User: The target is a DUF1488 domain-containing protein from Bradyrhizobium: MPLTTDPSRDIEFRLFEGIAFAMFDSEQRVLCFVTWAALLDRAAKDGTRQTDARGTFEQYRWKIELIASRNYDQGETRPVVRTEQLTPR

The starting nanobody is: QLQLVESGGGLVQAGGSMRLSCAASGTIGTNIVGWHRQAPGKQRELVARIFLDLTDYDDSVKGRFTISRDNTKNTVYLQMNSLKVEDTAVYYCAAPPPRDSPSPSNDYDYWGQGTQVTVSS

A model of the two together, with the target as the first chain:
């Protein structure tokens, strides 16, 4: 079942991991992550400003959530979005 | 190749203030920049980190130390106030690139030479 976005849009910054955010499988909360390397590599490829951590995440949130939902459907109980997924070859 | 040079250390009385600088030879860019310290006979420990607009501090220095960066000078600063004898150490900066892993790591490849901070009672 595809995950749905968290209406609160809350995020947690983890300096070593990246950004933690919630998505939902119906009413079940699913904790998701995107790595800093993935987010900033994608932003650098696109020429996007990289001085505001929240703003950078929000610009790519819909893509990150799509990938997290796919990873969840493939069996990841805590989906992680990594560089190769966000910026494929 | 990123090269880091620490400066600003010296001798200071307890309760005093000191500002350390970590100057980089190349762009710091999106690297995580951290100040660490090592007292004699102890392991090197993290003091403070800065990454983009985010900062993080060890509990022992919260409210006394402030990390900041000046992107135009490619420099990160550590402002140390209300210094204690226990803050005596060699202070190092490190600037690892961001990781592609959900797990924490303390593996830093590049360190500066260090700057001595001595706090006298």
């Amino acid at each position: 079942m595809p995950l749905t976005t968290d209406p609160s849009r809350d995020i947690e910054f983890r300096l070593f991991e990246g950004i933690a955010f919630a998505m939902f499988d119906s009413e079940q909360r699913v904790l998701c992550f995107v790595t800093w390397a993935a987010l900033l590599d994608r932003a650098a490829k696109d020429g996007t400003r990289q001085t505001d951590a929240r703003g950078t995440f929000e610009q790519y949130r819909w893509k990150i959530e799509l990938i997290a939902s796919r990873n969840y459907d493939q069996g990841e109980t805590r989906p992680v979005v990594r560089t190769e997924q966000l910026t494929p070859r | 190749q990123l090269q880091l040079v620490e400066s600003g250390g010296g001798l200071v009385q307890a309760g005093g203030s000191m500002r350390l600088s970590c100057a980089a030879s190349g762009t710091i860019g999106t690297n995580i920049v951290g100040w660490h310290r090592q007292a004699p006979g102890k392991q090197r420990e993290l003091v403070a980190r800065i990454f983009l607009d985010l900062t993080d501090y060890d509990d022992s220095v919260k409210g006394r130390f402030t990390i900041s960066r000046d992107n135009t000078k490619n420099t990160v600063y550590l402002q140390m106030n209300s210094l204690k004898v226990e803050d005596t150490a060699v202070y190092y900066c490190a600037a690892p690139p961001p990781r592609d892993s959900p797990s924490p790591s303390n593996d830093y490849d590049y360190w500066g030479q260090g700057t001595q901070v001595t706090v006298s009672s």

Where do they meet?

Expert: With each chain numbered sequentially, the binder's CDR2 covers a hydrophobic patch of target Phe13, Leu15, Phe16, Trp36 and Leu40, with CDR1 at its edge. CDR3 extends to target Thr35, Val80 and Thr83. Every structure and change in binding here is predicted, not measured.

User: Binder Thr55 grazes target Leu15, Tyr108 grazes target Phe16, and Asp107 has no steady partner. Does T55I/D107E/Y108F compromise recognition?

Expert: Yes, predicted recognition suffers, so the start remains the working design. The variant cannot be placed reliably, and such faint original contacts don't explain the loss.

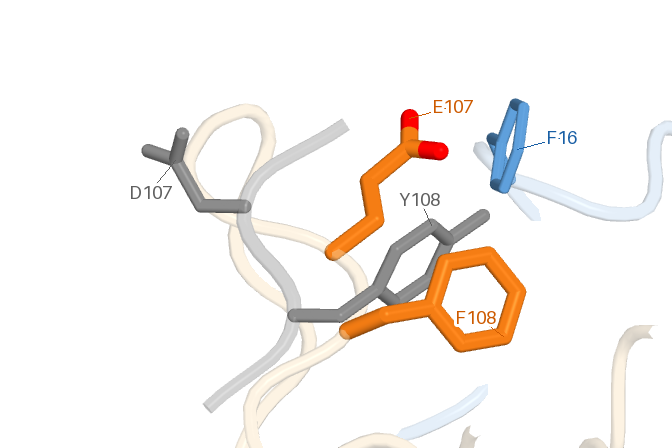
Y108F and D107E on the earlier pose near target Phe16, with old side chains gray, new ones orange and target residues blue. In every panel, a dashed line is a polar contact in that particular model; the description keeps to bonds found in a majority of the models.

User: Binder Phe51 rests on target Leu15, Trp36 and Leu40, while Asp53 and Arg99 hydrogen-bond to the target backbone at Ala53 and Ala37. True or false: F51W/D53N/R99M binds less tightly.

Expert: True, it is predicted to bind less tightly, with no dependable pose. Tryptophan may be too bulky here, though no change is tested alone.

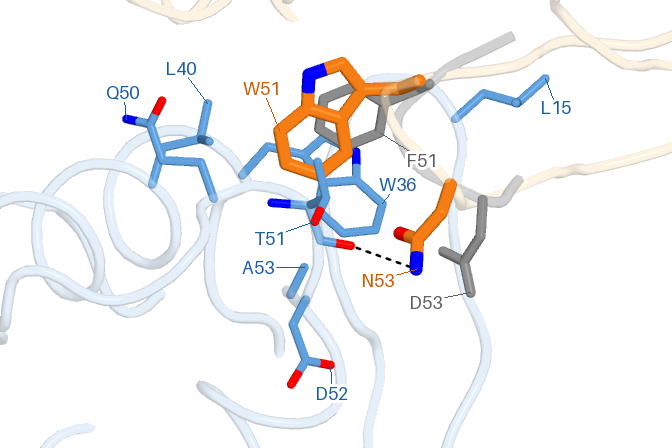
F51W and D53N with target Trp36, Leu40, Asp52 and Ala53.

User: Binder Ser105 and Tyr108 only brush target Phe16. Will the target be bound less tightly after S105L/Y108W?

Expert: Yes, less tightly, by prediction. The pose is uncertain, but the larger side chains may disturb CDR3's shape.

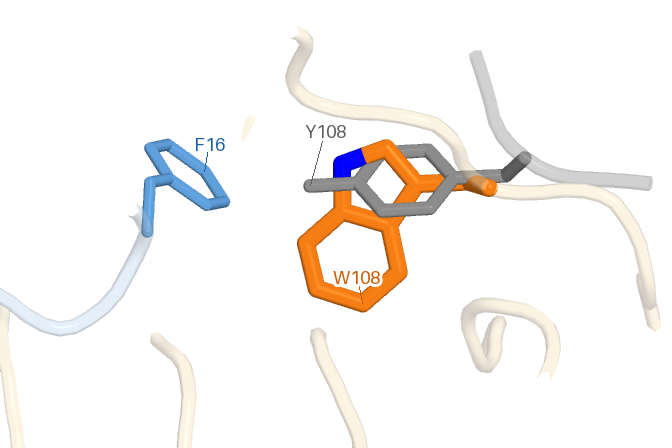
Y108W on the earlier pose near target Phe16.

User: Binder Gly29 has no steady contact, and Ser103 skims target Glu17. Which way does G29A/S103E shift affinity?

Expert: Upward; predicted affinity rises, and this becomes the working design. Ala29 still lacks a partner and Glu103 still skims target Glu17, so the contacts leave the gain unexplained.

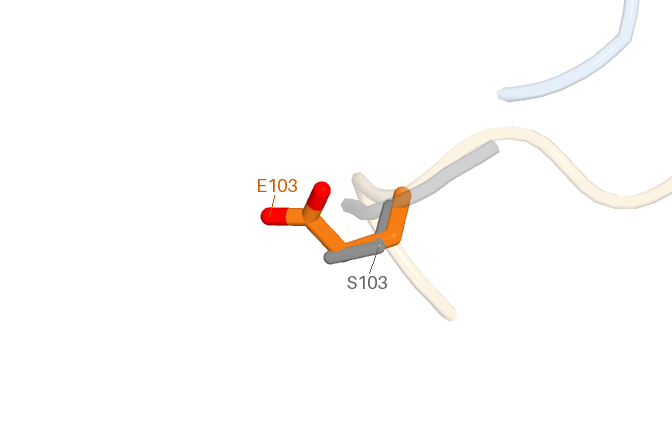
S103E, with no target residue close enough to draw.

User: Binder Pro98 lies against target Trp36 and Leu40, Thr55 grazes target Leu15, and Ala29 has no partner. Classify A29K/T55Q/P98G as affinity-enhancing, affinity-reducing or neutral.

Expert: Strongly affinity-reducing in the prediction, and no convincing pose emerges. Glycine may cost both proline's packing and its rigidity, though the other changes could contribute.

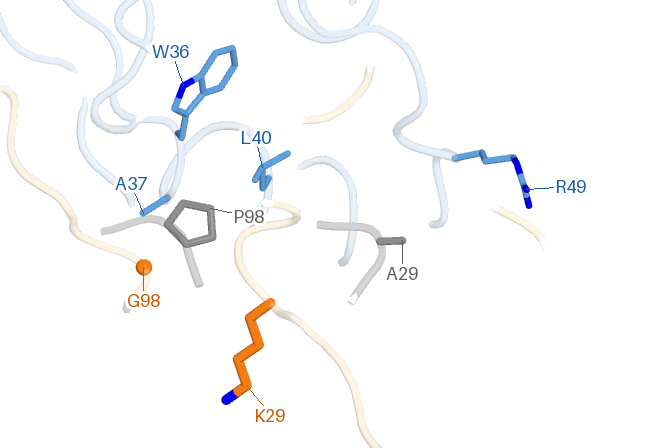
P98G and A29K with target Trp36, Ala37, Leu40 and Arg49.

User: Binder Thr30 now only brushes target Leu40, Ser101 brushes target Glu17, Thr35 and Arg82, and Pro104 skims that same glutamate. Does T30A/S101M/P104N compromise recognition?

Expert: Yes, modelled recognition is compromised. Met101 reaches target Phe16 and Trp36, but the pose shifts: binder Pro98 loses its packing, and Asp100 its hydrogen bond to target Thr35. The new contacts may displace better ones.

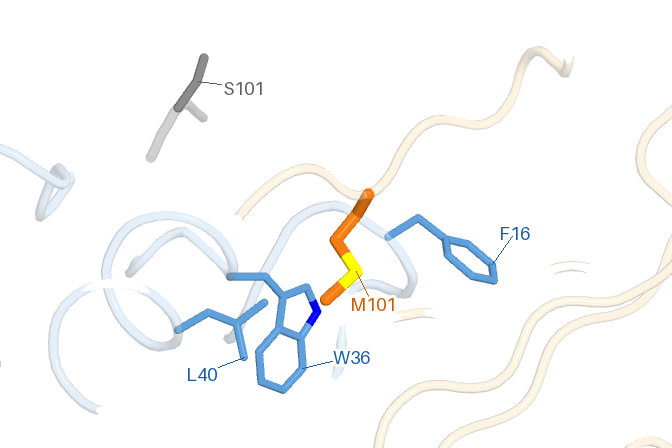
S101M with target Phe16, Trp36 and Leu40, the old binder laid onto the new pose.

User: Binder Pro102 sits on target Phe33 and Val80, and Pro104 skims target Glu17. True or false: P102H/P104H binds less tightly than the working design.

Expert: True, computed binding weakens. His102 keeps target Phe33 but loses Val80, and binder Pro98 leaves target Leu40. Polar histidine may suit this patch poorly, or losing two prolines may loosen the loop.

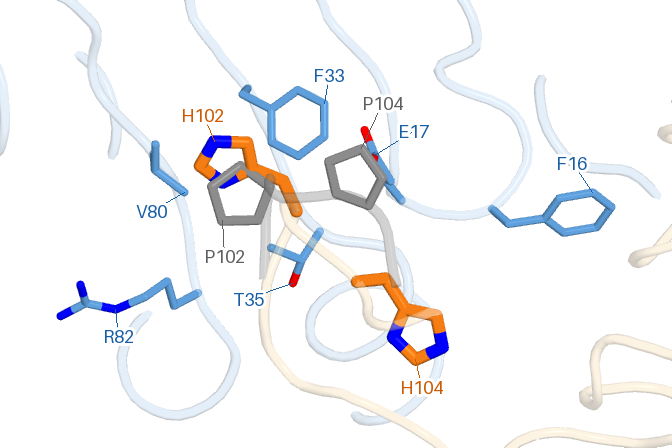
P102H and P104H with target Phe16, Glu17, Phe33 and Val80.

User: Binder Asp53 lies against the like-charged target Asp52, Pro102 covers target Phe33 and Val80, and Ser105 grazes target Glu17. Will binding be less tight after D53N/P102L/S105F?

Expert: No, about equally tight by prediction, so the working design stays. Asn53 hydrogen-bonds to target Asp52, Leu102 adds contact with target Glu17, and Phe105 finds no steady partner. The effects may be small or may cancel.

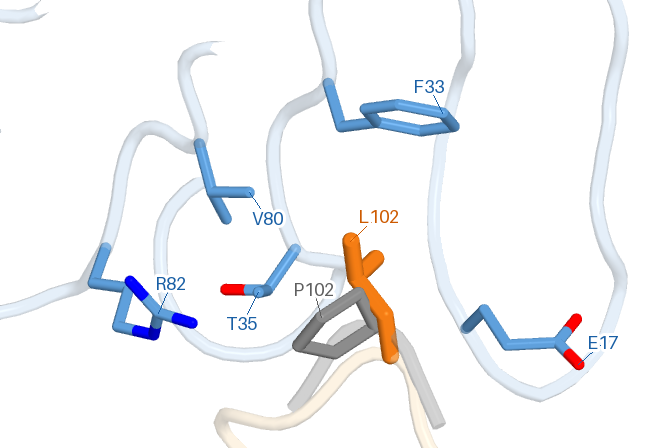
P102L with target Glu17, Phe33 and Val80.

User: Binder Pro96 and Asn106 lack steady contacts, while Pro102 meets target Phe33 and Val80. Predict the direction in which P96R/P102L/N106D shifts affinity.

Expert: Upward; affinity is expected to rise, and all three changes carry forward. Arg96 forms a salt bridge with target Glu17, Leu102 keeps proline's partners, and Asp106 has none. The charge pair is a plausible cause, though no variant isolates it.

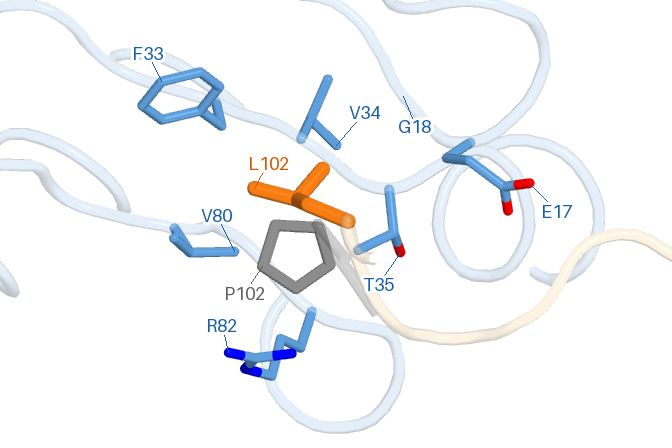
P102L with target Glu17, Phe33, Val80 and Arg82.

User: Binder Thr30 contacts target Leu40 and Gln50, and Leu54 contacts target Phe13, Phe16 and Ala53. Is T30Y/L54I enhancing, reducing or neutral?

Expert: Affinity-enhancing as modelled, making it the working design. Tyr30 lies along target Arg49 and Gln50, while Ile54 keeps leucine's partners. The ring may offer those long side chains a broader surface, or isoleucine may fit more snugly.

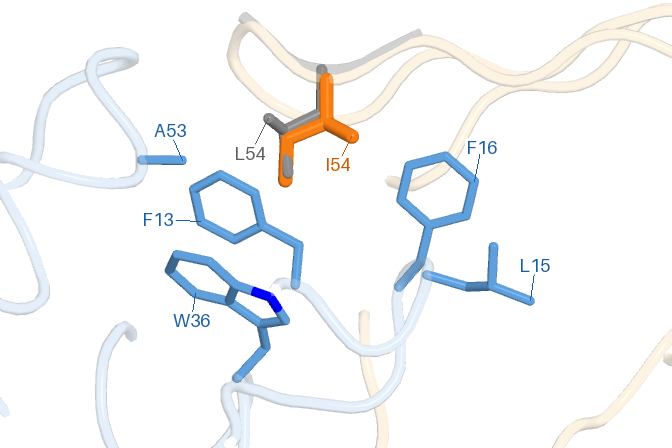
L54I with target Phe13, Phe16 and Ala53.

User: Binder Arg49 touches target Phe16; Phe51 touches target Phe16, Trp36 and Leu40; and Leu52 touches target Trp36, Thr51 and Ala53. Does R49Y/F51L/L52F compromise recognition?

Expert: Yes, predicted recognition falls sharply. Tyr49 moves to target Leu15, Leu51 keeps only target Trp36, and Phe52 trades that tryptophan for other neighbours. Binder Tyr30 also loses both its partners. Relocating the aromatic bulk probably spoils the fit.

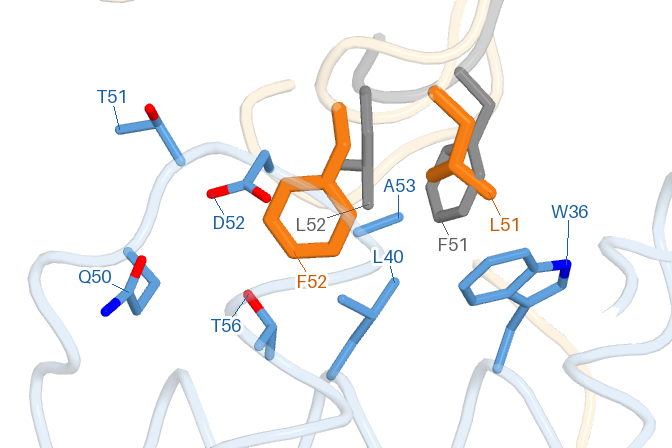
L52F and F51L with target Trp36, Leu40, Thr51 and Ala53.

User: Binder Tyr30 leans on target Arg49 and Gln50, Leu52 on target Trp36, Thr51 and Ala53, and Glu103 grazes target Glu17. True or false: Y30Q/L52T/E103H binds less tightly.

Expert: True, far less tightly in the model. Gln30 meets target Leu40 instead, Thr52 scarcely reaches target Ala53, and His103 has no steady contact. Smaller polar residues at 30 and 52 probably bury less surface.

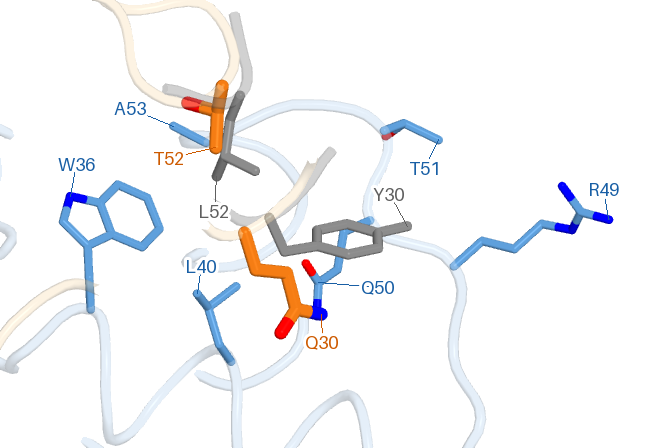
Y30Q and L52T with target Trp36, Arg49, Gln50 and Ala53.

User: Binder Asp53 hydrogen-bonds to the target backbone at Thr51 and Ala53, and Ser101 brushes target Glu17, Thr35 and Arg82. Will the target be held less tightly after D53E/S101V?

Expert: Yes, predicted binding is much weaker. Glu53 loses both bonds and meets target Phe13, while Val101 stays peripheral. Since asparagine retains the bond to target Ala53 in a neutral variant, length may matter more than charge here.

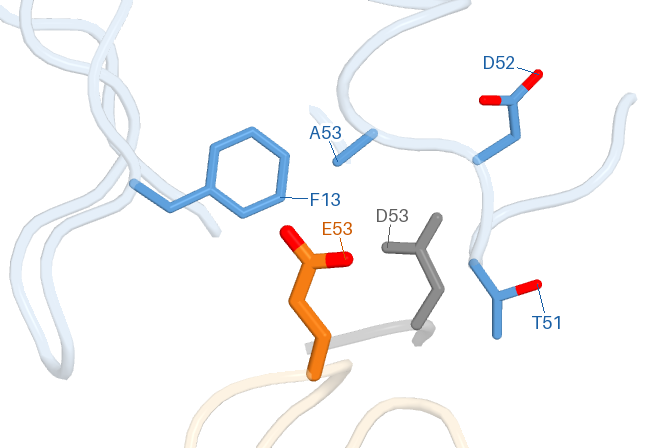
D53E with target Phe13, Thr51, Asp52 and Ala53.

User: Binder Ile32 and Phe51 share target Phe16, and Phe51 also meets target Trp36 and Leu40. Which way does I32V/F51Y move affinity?

Expert: Downward; computed affinity drops steeply. Val32 retains its contact, but Tyr51 loses target Leu40, and binder Leu52 loses target Trp36 and Ala53. A hydroxyl may be costly to bury here, though the smaller valine could also matter.

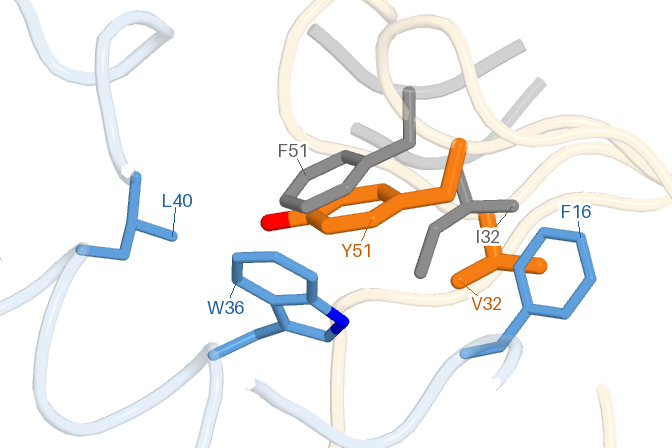
F51Y and I32V with target Phe16, Trp36 and Leu40.

User: Binder Pro98 rests on target Trp36 and Leu40, and Arg99 skims target Glu17, Thr35 and Ala37. Classify P98L/R99L as enhancing, reducing or neutral.

Expert: Strongly affinity-reducing, by prediction. Leu98 keeps proline's partners and adds target Ala37, which Leu99 only grazes, but binder Tyr30 loses target Arg49 and Gln50. Proline's hold on loop shape may matter more than extra hydrophobic surface.

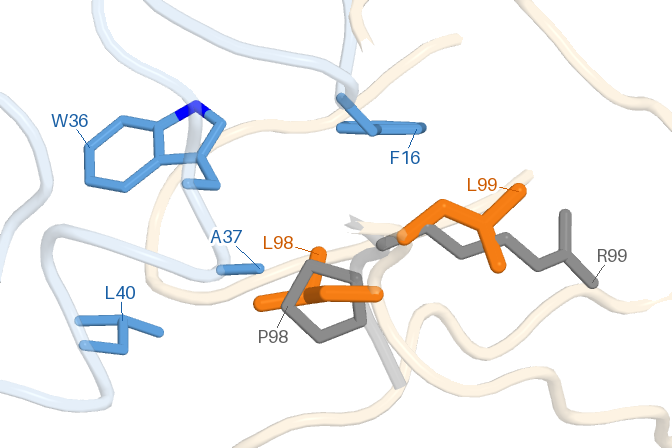
P98L and R99L with target Trp36, Ala37 and Leu40.

User: Binder Arg99 and Ser101 lightly touch the target around Glu17 and Thr35, and Leu102 covers target Phe33 and Val80. Does R99G/S101D/L102H compromise recognition?

Expert: Yes, severely in the prediction. His102 keeps those partners and hydrogen-bonds to the backbone of target Glu17, yet binder Phe51 loses target Phe16 and Leu40. A more flexible CDR3 may unsettle the central packing.

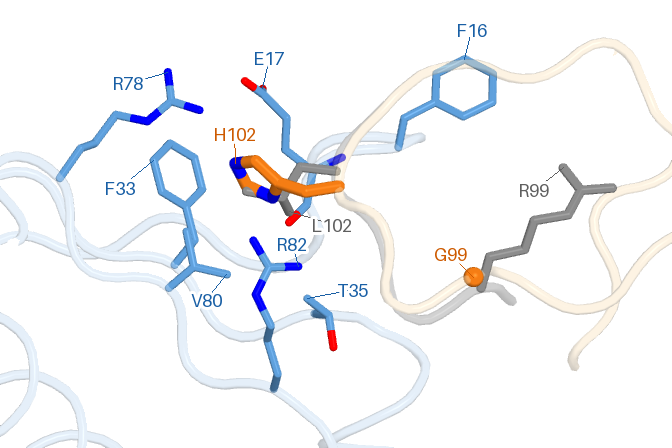
L102H and R99G with target Glu17, Phe33, Thr35 and Val80.

User: Which design ranks highest overall?

Expert: The one carrying G29A/T30Y/L54I/P96R/P102L/S103E/N106D, predicted to bind far better than the start, with a confidently modelled interface: QLQLVESGGGLVQAGGSMRLSCAASGTIAYNIVGWHRQAPGKQRELVARIFLDITDYDDSVKGRFTISRDNTKNTVYLQMNSLKVEDTAVYYCAARPPRDSLEPSDDYDYWGQGTQVTVSS

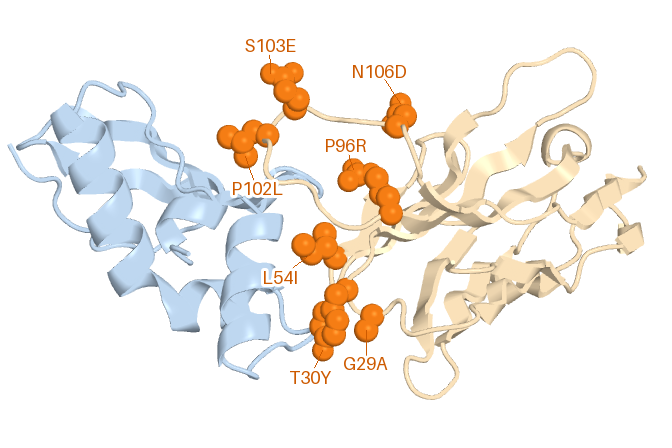
The final complex, with the target pale blue, the binder pale orange and side chains that differ from the start as orange spheres.

User: What does this target want from a binder?

Expert: The predictions favor a closely fitted hydrophobic centre, with binder Ile32, Phe51, Leu52, Ile54 and Pro98 covering target Phe13, Phe16, Trp36 and Leu40. Short polar residues flank it: binder Asp53 bonds to the target backbone, and Asp100, never varied, to target Thr35 and Thr83. At the edges, the favored binder has an aromatic ring at 30, a positive charge at 96 facing target Glu17, and a nonpolar residue at 102 over target Phe33 and Val80.

Because the changes come in groups, rules for single positions are inferences. Still, the predictions argue against resizing binder Phe51 or giving it a hydroxyl, resizing Leu52, lengthening Asp53, replacing Pro98 or Arg99, and placing histidine at 102. They favor new contacts only where the central packing survives.